Biochemist: Which surface of the target, Protein yippee-like from Mesangiospermae, does this antibody Fv cover?

The target sequence: MGRLFVITLEGSIYKCKHCQTHFSLADHIISKSFHCSHGRAYLFDKVVNVTVGAKEERMMMTGMHTVVDIFCVGCGSIVGWKYEAAHDKSQKYKEGKFILERFKVAGPDGSLYTVSHDDELGSDDEP

The starting Fv: VH: QITLKESGPTLVKPTQTLTLTCTFSGFSISTYGFGASWIRQPPGKALEWLASIFLTDQKFYNPSLKSRLTVTKDTSKNQVVLTMTNMDPVDTATYYCARSFGLPLDYWGQGTLVTVSS VL: DIQMTQSPSSLSTSVGDRVTITCRASQDITYDLAWYQQKPGKAPKLLIYDATSLQSGVASRFSGSGSGTDFTFTISSLQPEDVATYFCQQYDSYPWTFGQGTKLEIK

Modelled complex:
Amino acid sequence: MGRLFVITLEGSIYKCKHCQTHFSLADHIISKSFHCSHGRAYLFDKVVNVTVGAKEERMMMTGMHTVVDIFCVGCGSIVGWKYEAAHDKSQKYKEGKFILERFKVAGPDGSLYTVSHDDELGSDDEP
Amino acid sequence: QITLKESGPTLVKPTQTLTLTCTFSGFSISTYGFGASWIRQPPGKALEWLASIFLTDQKFYNPSLKSRLTVTKDTSKNQVVLTMTNMDPVDTATYYCARSFGLPLDYWGQGTLVTVSS
Amino acid sequence: DIQMTQSPSSLSTSVGDRVTITCRASQDITYDLAWYQQKPGKAPKLLIYDATSLQSGVASRFSGSGSGTDFTFTISSLQPEDVATYFCQQYDSYPWTFGQGTKLEIK
């Protein structure tokens, strides 16, 4: 266990904008419709190559959630959070899922988020 | 307590190669999320980023200097090393190493002034 | 390369005053901006990251705001120990670039 363990993904990859560590695939996007204090965020079913922080209770627009922040293993950048629990039953679909903040990631083919495009409409459902 | 210390020559002659070593104390450079950067500041001028190295040995160089720069790390000594070839008097500056644990440069060394003159 | 234009270059004000320093990026850097403090003869110290987030252990009188191309650093009530040079840095894209710095003094 003294070796680095970094998973390499293949396909339509979302990766760390700064150090290029792979996080997820476009096929794992559940929703593109989330907005946070740092702009647009995507909800993913699966994210790899992150470490987790301490559990926190966080009051969000849709109610109280228990979350952990997630950090890039390659550069340590905080890149989003993982939902551990949603207290409102209508929000339970988020549990075990991951938010990646778009300003922290590069999309497939190197696409980048900009603030000037913050109000683009997402194509995914918003529960 | 996390500290970084730059070491190496303070006076070099034009055309010589500069080698600077950044020694980390109180933190292992084998830690997930580790990054390190070299930054310089000529007297009275802005800070200039030179190079970064990350835990995975991925490296980035300032393109204006890339042919002259090499950054490496030695995990057994807990050190990051910068080599800069073909030094010139315009390269006279204070050289800093900094940790980029989480990308922002959260710990800096005290800096070392390197003077390039005949 | 992304140019970071910082203003003012120097500022002299009184203890207790509100201090505002601005930083403009030549292109959209989203929120990838940090603010540093460097006291004379000392190493730089990170104060603000991701434009608005306060680094652990940093006093709450320091704050950052902005996104995209226009950013602001604020000291809500200047203290004597805040005499330093302050500079911004973008880390949106390589090469990482710094503002020229703002030297802050007390009248």

Structural biologist: Mostly loops: Lys17 to Gln20 and Val73 to Ile78, along with Leu4, His38, Tyr113 to Ser116, and helical Phe103 and Lys104. All structures and binding outcomes here are computed, with no measurements behind them. Numbering is sequential along each chain, and binder residues carry VH or VL.

Biochemist: The first candidate changes VH phenylalanine 54 to tyrosine and VH glutamine 58 to arginine. What happens?

Structural biologist: In CDR-H2, the phenylalanine rests against Cys75 and the glutamine hydrogen-bonds to Gln20. Predicted affinity holds about level, so neither mutation stays. Both new residues reach Cys19, without evident benefit.

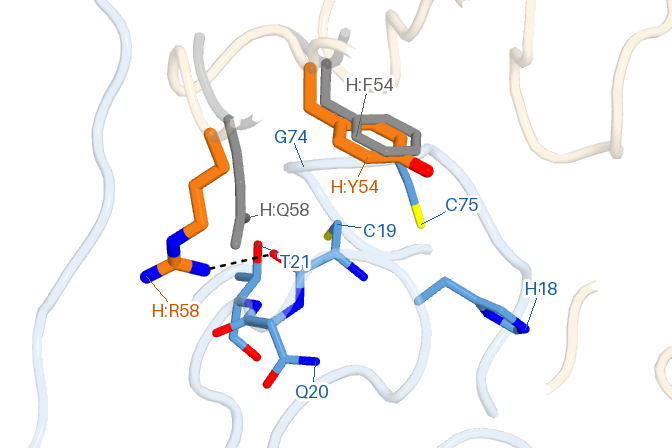
VH phenylalanine 54 to tyrosine and glutamine 58 to arginine, old side chains gray and new orange, with target Cys19, Gln20 and Cys75 blue. Here and below, any dashes link polar atoms that lie close in one sampled model; a bond that most other predictions lack is treated as absent in the text.

Biochemist: And VL tyrosine 31 to phenylalanine with VL tryptophan 96 to tyrosine?

Structural biologist: The CDR-L1 tyrosine touches His38, Phe103 and Val115; the tryptophan has no steady partner. The modelled interface is comparable, and the starting design stays. Phenylalanine keeps those contacts, suggesting the hydroxyl is dispensable.

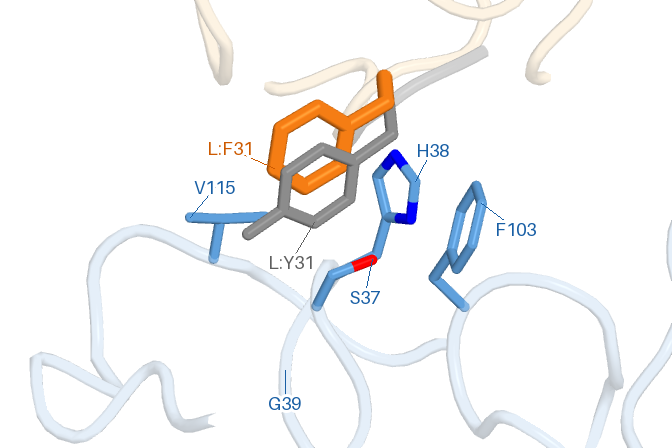
VL tyrosine 31 to phenylalanine, beside target His38, Phe103 and Val115.

Biochemist: What about VH threonine 56 to valine and VH glycine 102 to glutamate?

Structural biologist: The threonine touches Leu4, and the CDR-H3 glycine shares a backbone hydrogen bond with Cys75. Predicted affinity falls. Valine retains Leu4, while glutamate meets Phe71 and shifts the backbone bond to Gly76, perhaps a poorer fit.

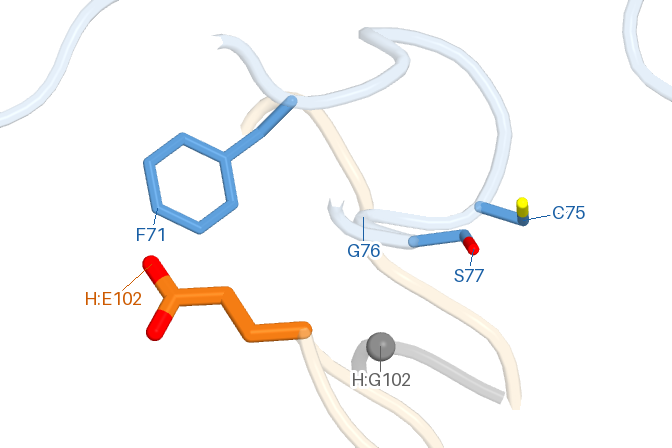
VH glycine 102 to glutamate, near target Phe71, Cys75 and Gly76.

Biochemist: VL aspartate 32 to leucine, with VL aspartate 50 to isoleucine?

Structural biologist: The former forms a salt bridge with Lys17 and hydrogen-bonds to His18; the latter pairs with Lys104 and contacts His38 and Phe103. Predicted affinity decreases sharply. No reliable pose emerges, but hydrocarbon side chains would plausibly leave both lysines uncompensated.

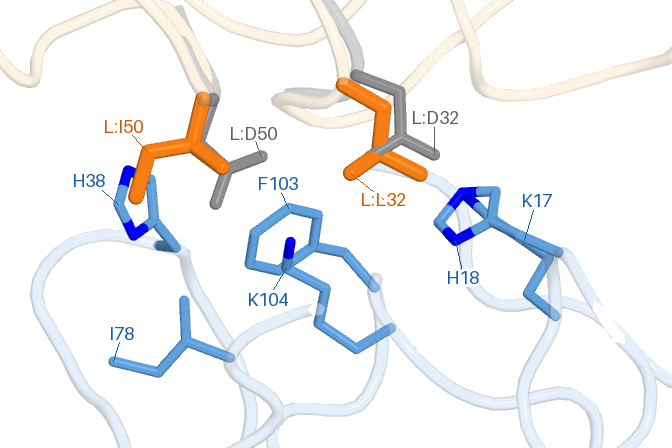
VL aspartate 32 to leucine and aspartate 50 to isoleucine, overlaid on the earlier pose near target Lys17 and Lys104.

Biochemist: How about VH tyrosine 32 to valine and VH phenylalanine 101 to tyrosine?

Structural biologist: The CDR-H1 tyrosine lies against Leu4, Thr51 and Val73; the phenylalanine grazes Cys75. The candidate roughly ties and is set aside. Valine keeps only Val73, though VH Gln58 gains a bond to Cys19 that may compensate.

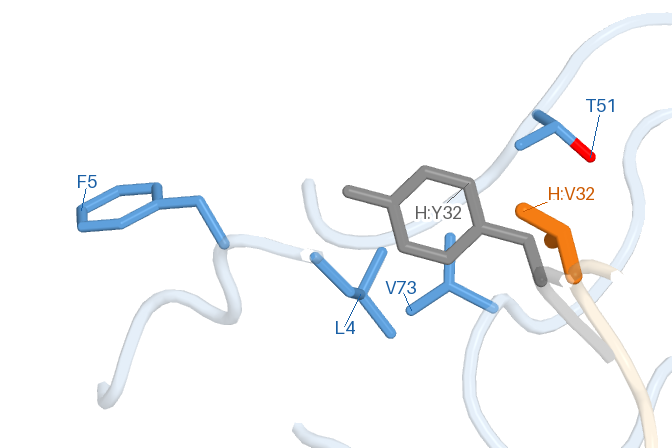
VH tyrosine 32 to valine, beside target Leu4, Thr51 and Val73.

Biochemist: And VH glutamine 58 to arginine with VL aspartate 32 to serine?

Structural biologist: The glutamine bonds to Gln20, the aspartate to Lys17 and His18. Predicted affinity rises, making this the best design so far. Arginine hydrogen-bonds to the Cys19 backbone and serine to Lys17. Arginine brings no gain in its earlier pairing, which hints at serine, but neither mutation is isolated.

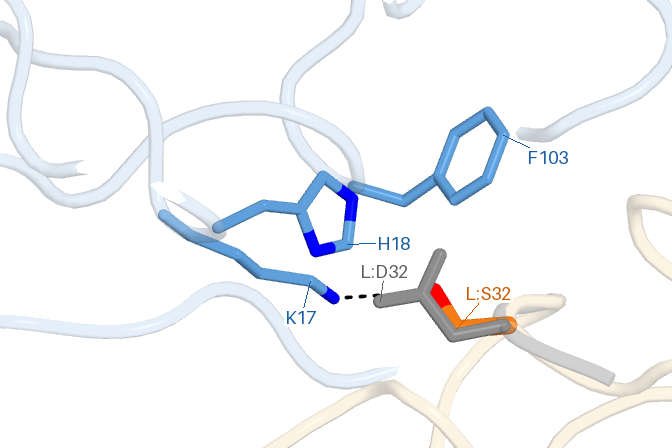
VL aspartate 32 to serine, near target Lys17 and His18.

Biochemist: From there, VH arginine 58 to tyrosine and VL aspartate 92 to histidine?

Structural biologist: The arginine contacts Cys19 and Gln20; the CDR-L3 aspartate forms a salt bridge with Lys17. This candidate is far inferior by the score. Its pose is uncertain, so losing the charge pair is only a possible cause.

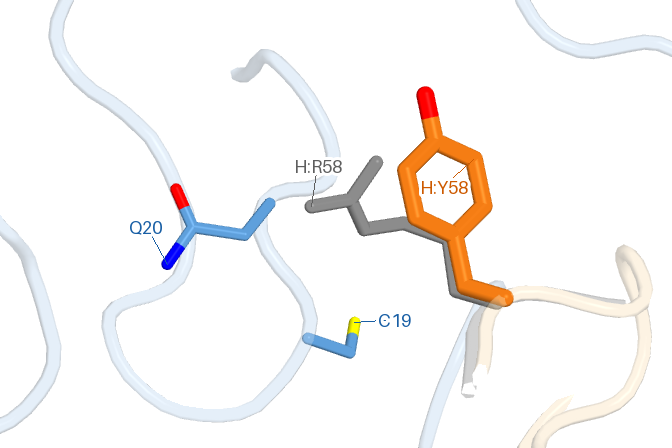
VH arginine 58 to tyrosine, overlaid on the earlier pose beside target Cys19 and Gln20.

Biochemist: What of VH phenylalanine 60 to isoleucine and VL aspartate 28 to methionine?

Structural biologist: The ring covers Cys19 and Gln20; the aspartate touches Thr114 and hydrogen-bonds to the Val115 and Ser116 backbone. The modelled interface deteriorates greatly. Isoleucine merely brushes His18 and methionine finds no lasting contact, so either loss could matter.

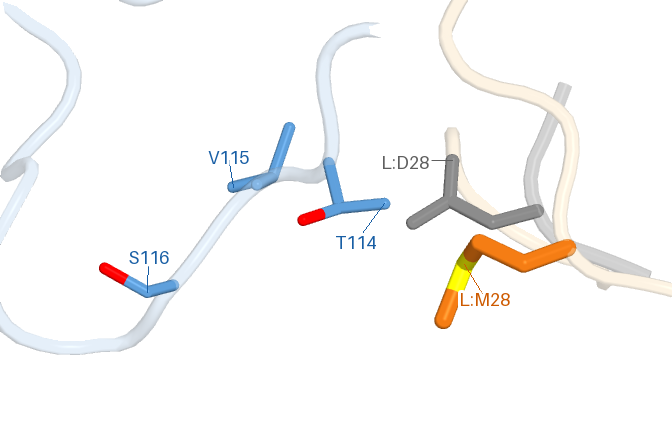
VL aspartate 28 to methionine, near target Thr114, Val115 and Ser116.

Biochemist: And VH leucine 103 to glycine with VL tyrosine 31 to phenylalanine?

Structural biologist: The CDR-H3 leucine touches His18 and Cys75, the tyrosine His38 and target Phe103. Predicted affinity increases greatly, and both mutations carry forward. Phenylalanine regains Val115, glycine scarcely meets His18, and VH Leu55 gains a backbone bond with Gly74. Removing bulk may let neighboring loops settle closer, although the gain belongs to the pair.

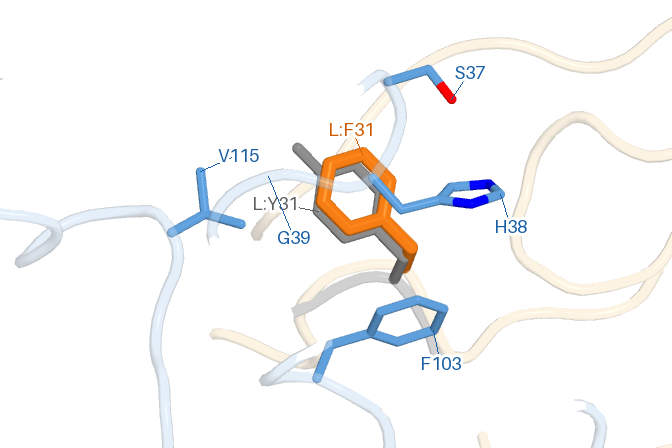
VL tyrosine 31 to phenylalanine, with target His38, Phe103 and Val115.

Biochemist: VH serine 30 to threonine, plus VH phenylalanine 54 to tyrosine?

Structural biologist: The serine has no stable contact; the ring sits against Cys19 and Cys75. Predicted affinity barely moves, and neither is kept. Both positions behave as before, consistent with conservative substitutions.

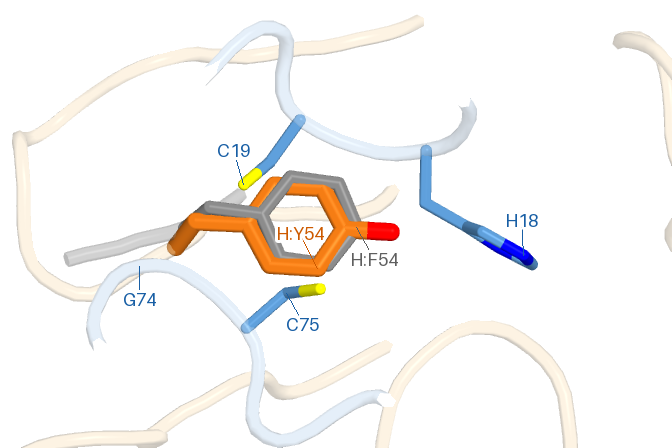
VH phenylalanine 54 to tyrosine, beside target Cys19 and Cys75.

Biochemist: Suppose VH phenylalanine 54 to tyrosine accompanies VL aspartate 92 to asparagine?

Structural biologist: The ring again starts on Cys19 and Cys75, the aspartate on Lys17. Predicted affinity falls steeply. The salt bridge becomes a hydrogen bond, and VH bonds to Phe5 and Gly74 disappear. Since the tyrosine is tolerated in other pairings, the lost charge is the likelier cause.

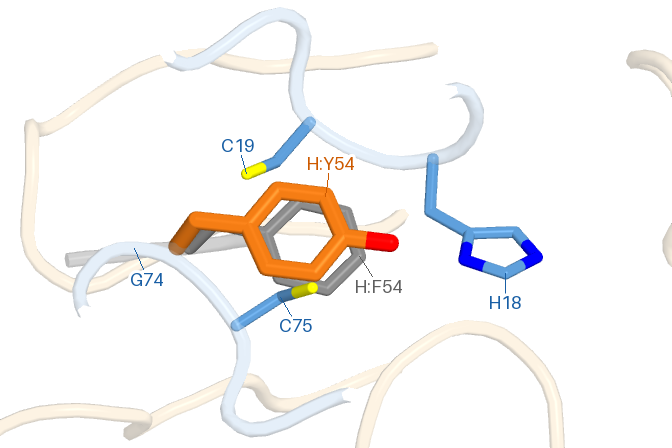
VH phenylalanine 54 to tyrosine, near target Cys19, Gly74 and Cys75.

Biochemist: What about VH serine 30 to lysine and VL aspartate 92 to glycine?

Structural biologist: Only the aspartate has a steady partner, Lys17. The modelled interface deteriorates markedly. The new lysine finds none and glycine hardly reaches Lys17, again implicating the salt bridge.

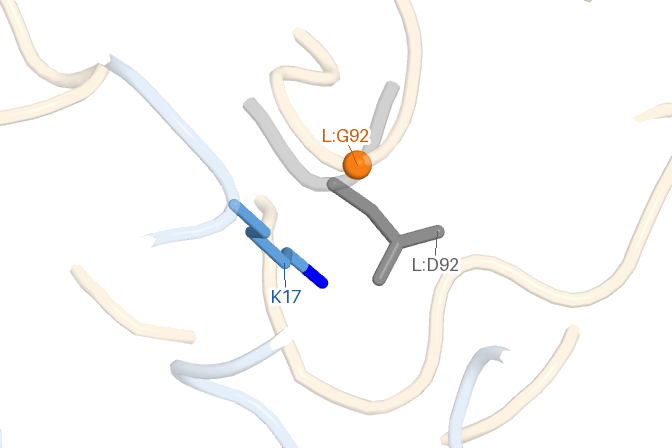
VL aspartate 92 to glycine, beside target Lys17.

Biochemist: And VH serine 30 to tryptophan with VH glycine 102 to glutamine?

Structural biologist: The serine is unengaged, while the glycine bonds to the Cys75 backbone. Predicted affinity decreases greatly. There is no dependable pose to interpret, though both candidates replacing this glycine suffer, suggesting a side chain fits poorly there.

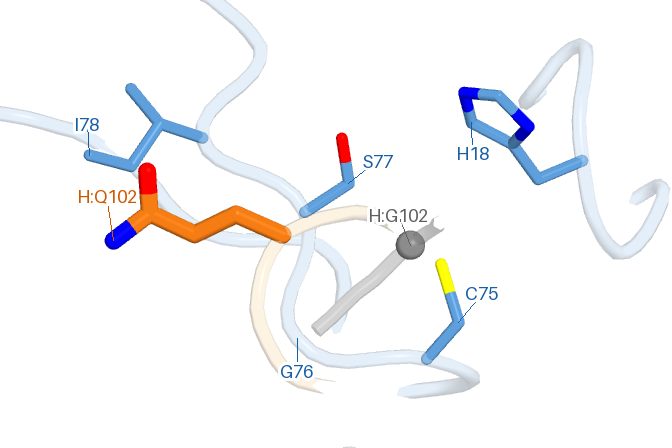
VH glycine 102 to glutamine, near target Cys75 and Gly76.

Biochemist: VL threonine 30 to glycine, together with VL aspartate 92 to asparagine?

Structural biologist: The threonine leans on target Phe103 and Tyr113; the aspartate pairs with Lys17. This one is inferior by the score. Glycine only skims Tyr113 and Val115, and asparagine's neutral hydrogen bond probably cannot replace the charge pair.

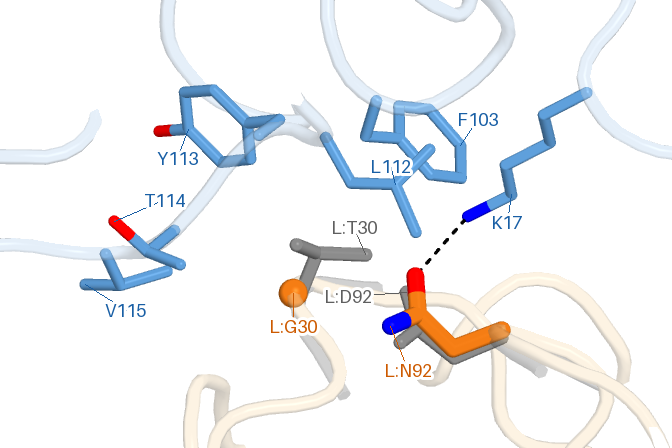
VL threonine 30 to glycine and aspartate 92 to asparagine, with target Lys17, Phe103 and Tyr113.

Biochemist: How about VH phenylalanine 60 to glycine and VL tyrosine 49 to glycine?

Structural biologist: The phenylalanine contacts Cys19, and the framework tyrosine Ile78. Predicted affinity falls. Neither glycine holds the target, and VH Phe101 also loses Ile78, so reduced packing is the likely cost.

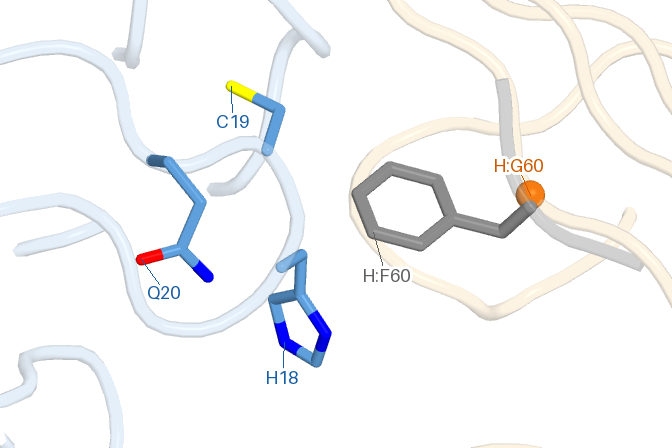
VH phenylalanine 60 to glycine, near target His18, Cys19 and Gln20.

Biochemist: And VH phenylalanine 34 to isoleucine with VL phenylalanine 31 to leucine?

Structural biologist: The VH ring lightly contacts Val73 to Cys75; the VL ring meets His38, Phe103 and Val115. The modelled interface deteriorates severely. Isoleucine misses Val73, leucine misses Val115, and bonds to Phe5 and His38 vanish elsewhere. The smaller side chains may underfill these sites.

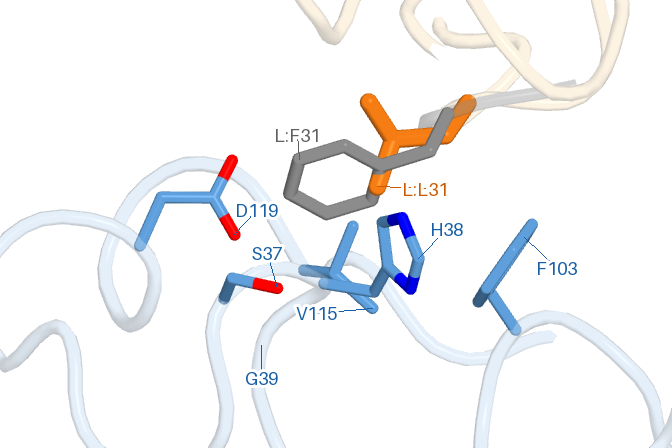
VL phenylalanine 31 to leucine, beside target His38, Phe103 and Val115.

Biochemist: Which design is best overall?

Structural biologist: The one carrying VH Arg58, VH Gly103, VL Phe31 and VL Ser32. Its predicted affinity is far above the start's, and its interface is confidently modelled.

Its sequence: VH: QITLKESGPTLVKPTQTLTLTCTFSGFSISTYGFGASWIRQPPGKALEWLASIFLTDRKFYNPSLKSRLTVTKDTSKNQVVLTMTNMDPVDTATYYCARSFGGPLDYWGQGTLVTVSS VL: DIQMTQSPSSLSTSVGDRVTITCRASQDITFSLAWYQQKPGKAPKLLIYDATSLQSGVASRFSGSGSGTDFTFTISSLQPEDVATYFCQQYDSYPWTFGQGTKLEIK

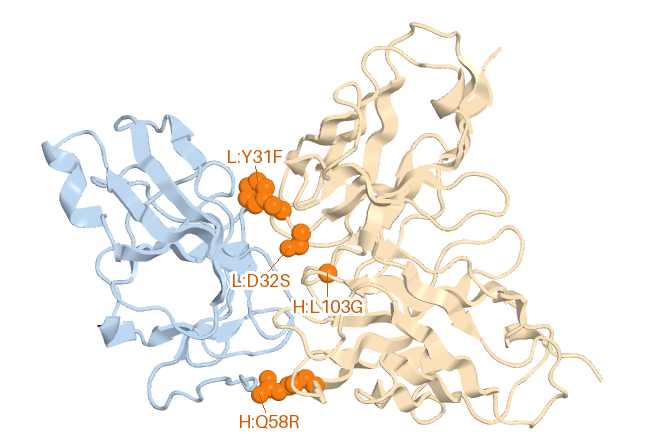
The final complex, target pale blue and binder pale orange, with side chains differing from the start as orange spheres.

Biochemist: So what does this target want from a binder?

Structural biologist: The predictions favor aspartates at VL 92 facing Lys17, VL 50 facing Lys104, and VL 28 along the Val115 and Ser116 backbone. They favor aromatic rings at VL 31 against His38 and Phe103, VH 60 against Cys19, and VL 49 against Ile78. Small residues suit VH 102, VH 103 and VL 32, with VH Arg58 reaching the Cys19 backbone. Because mutations come in pairs, these individual preferences are inferences. The predictions argue against stripping those rings, enlarging VH Gly102 and, most consistently, removing the charge of VL Asp92.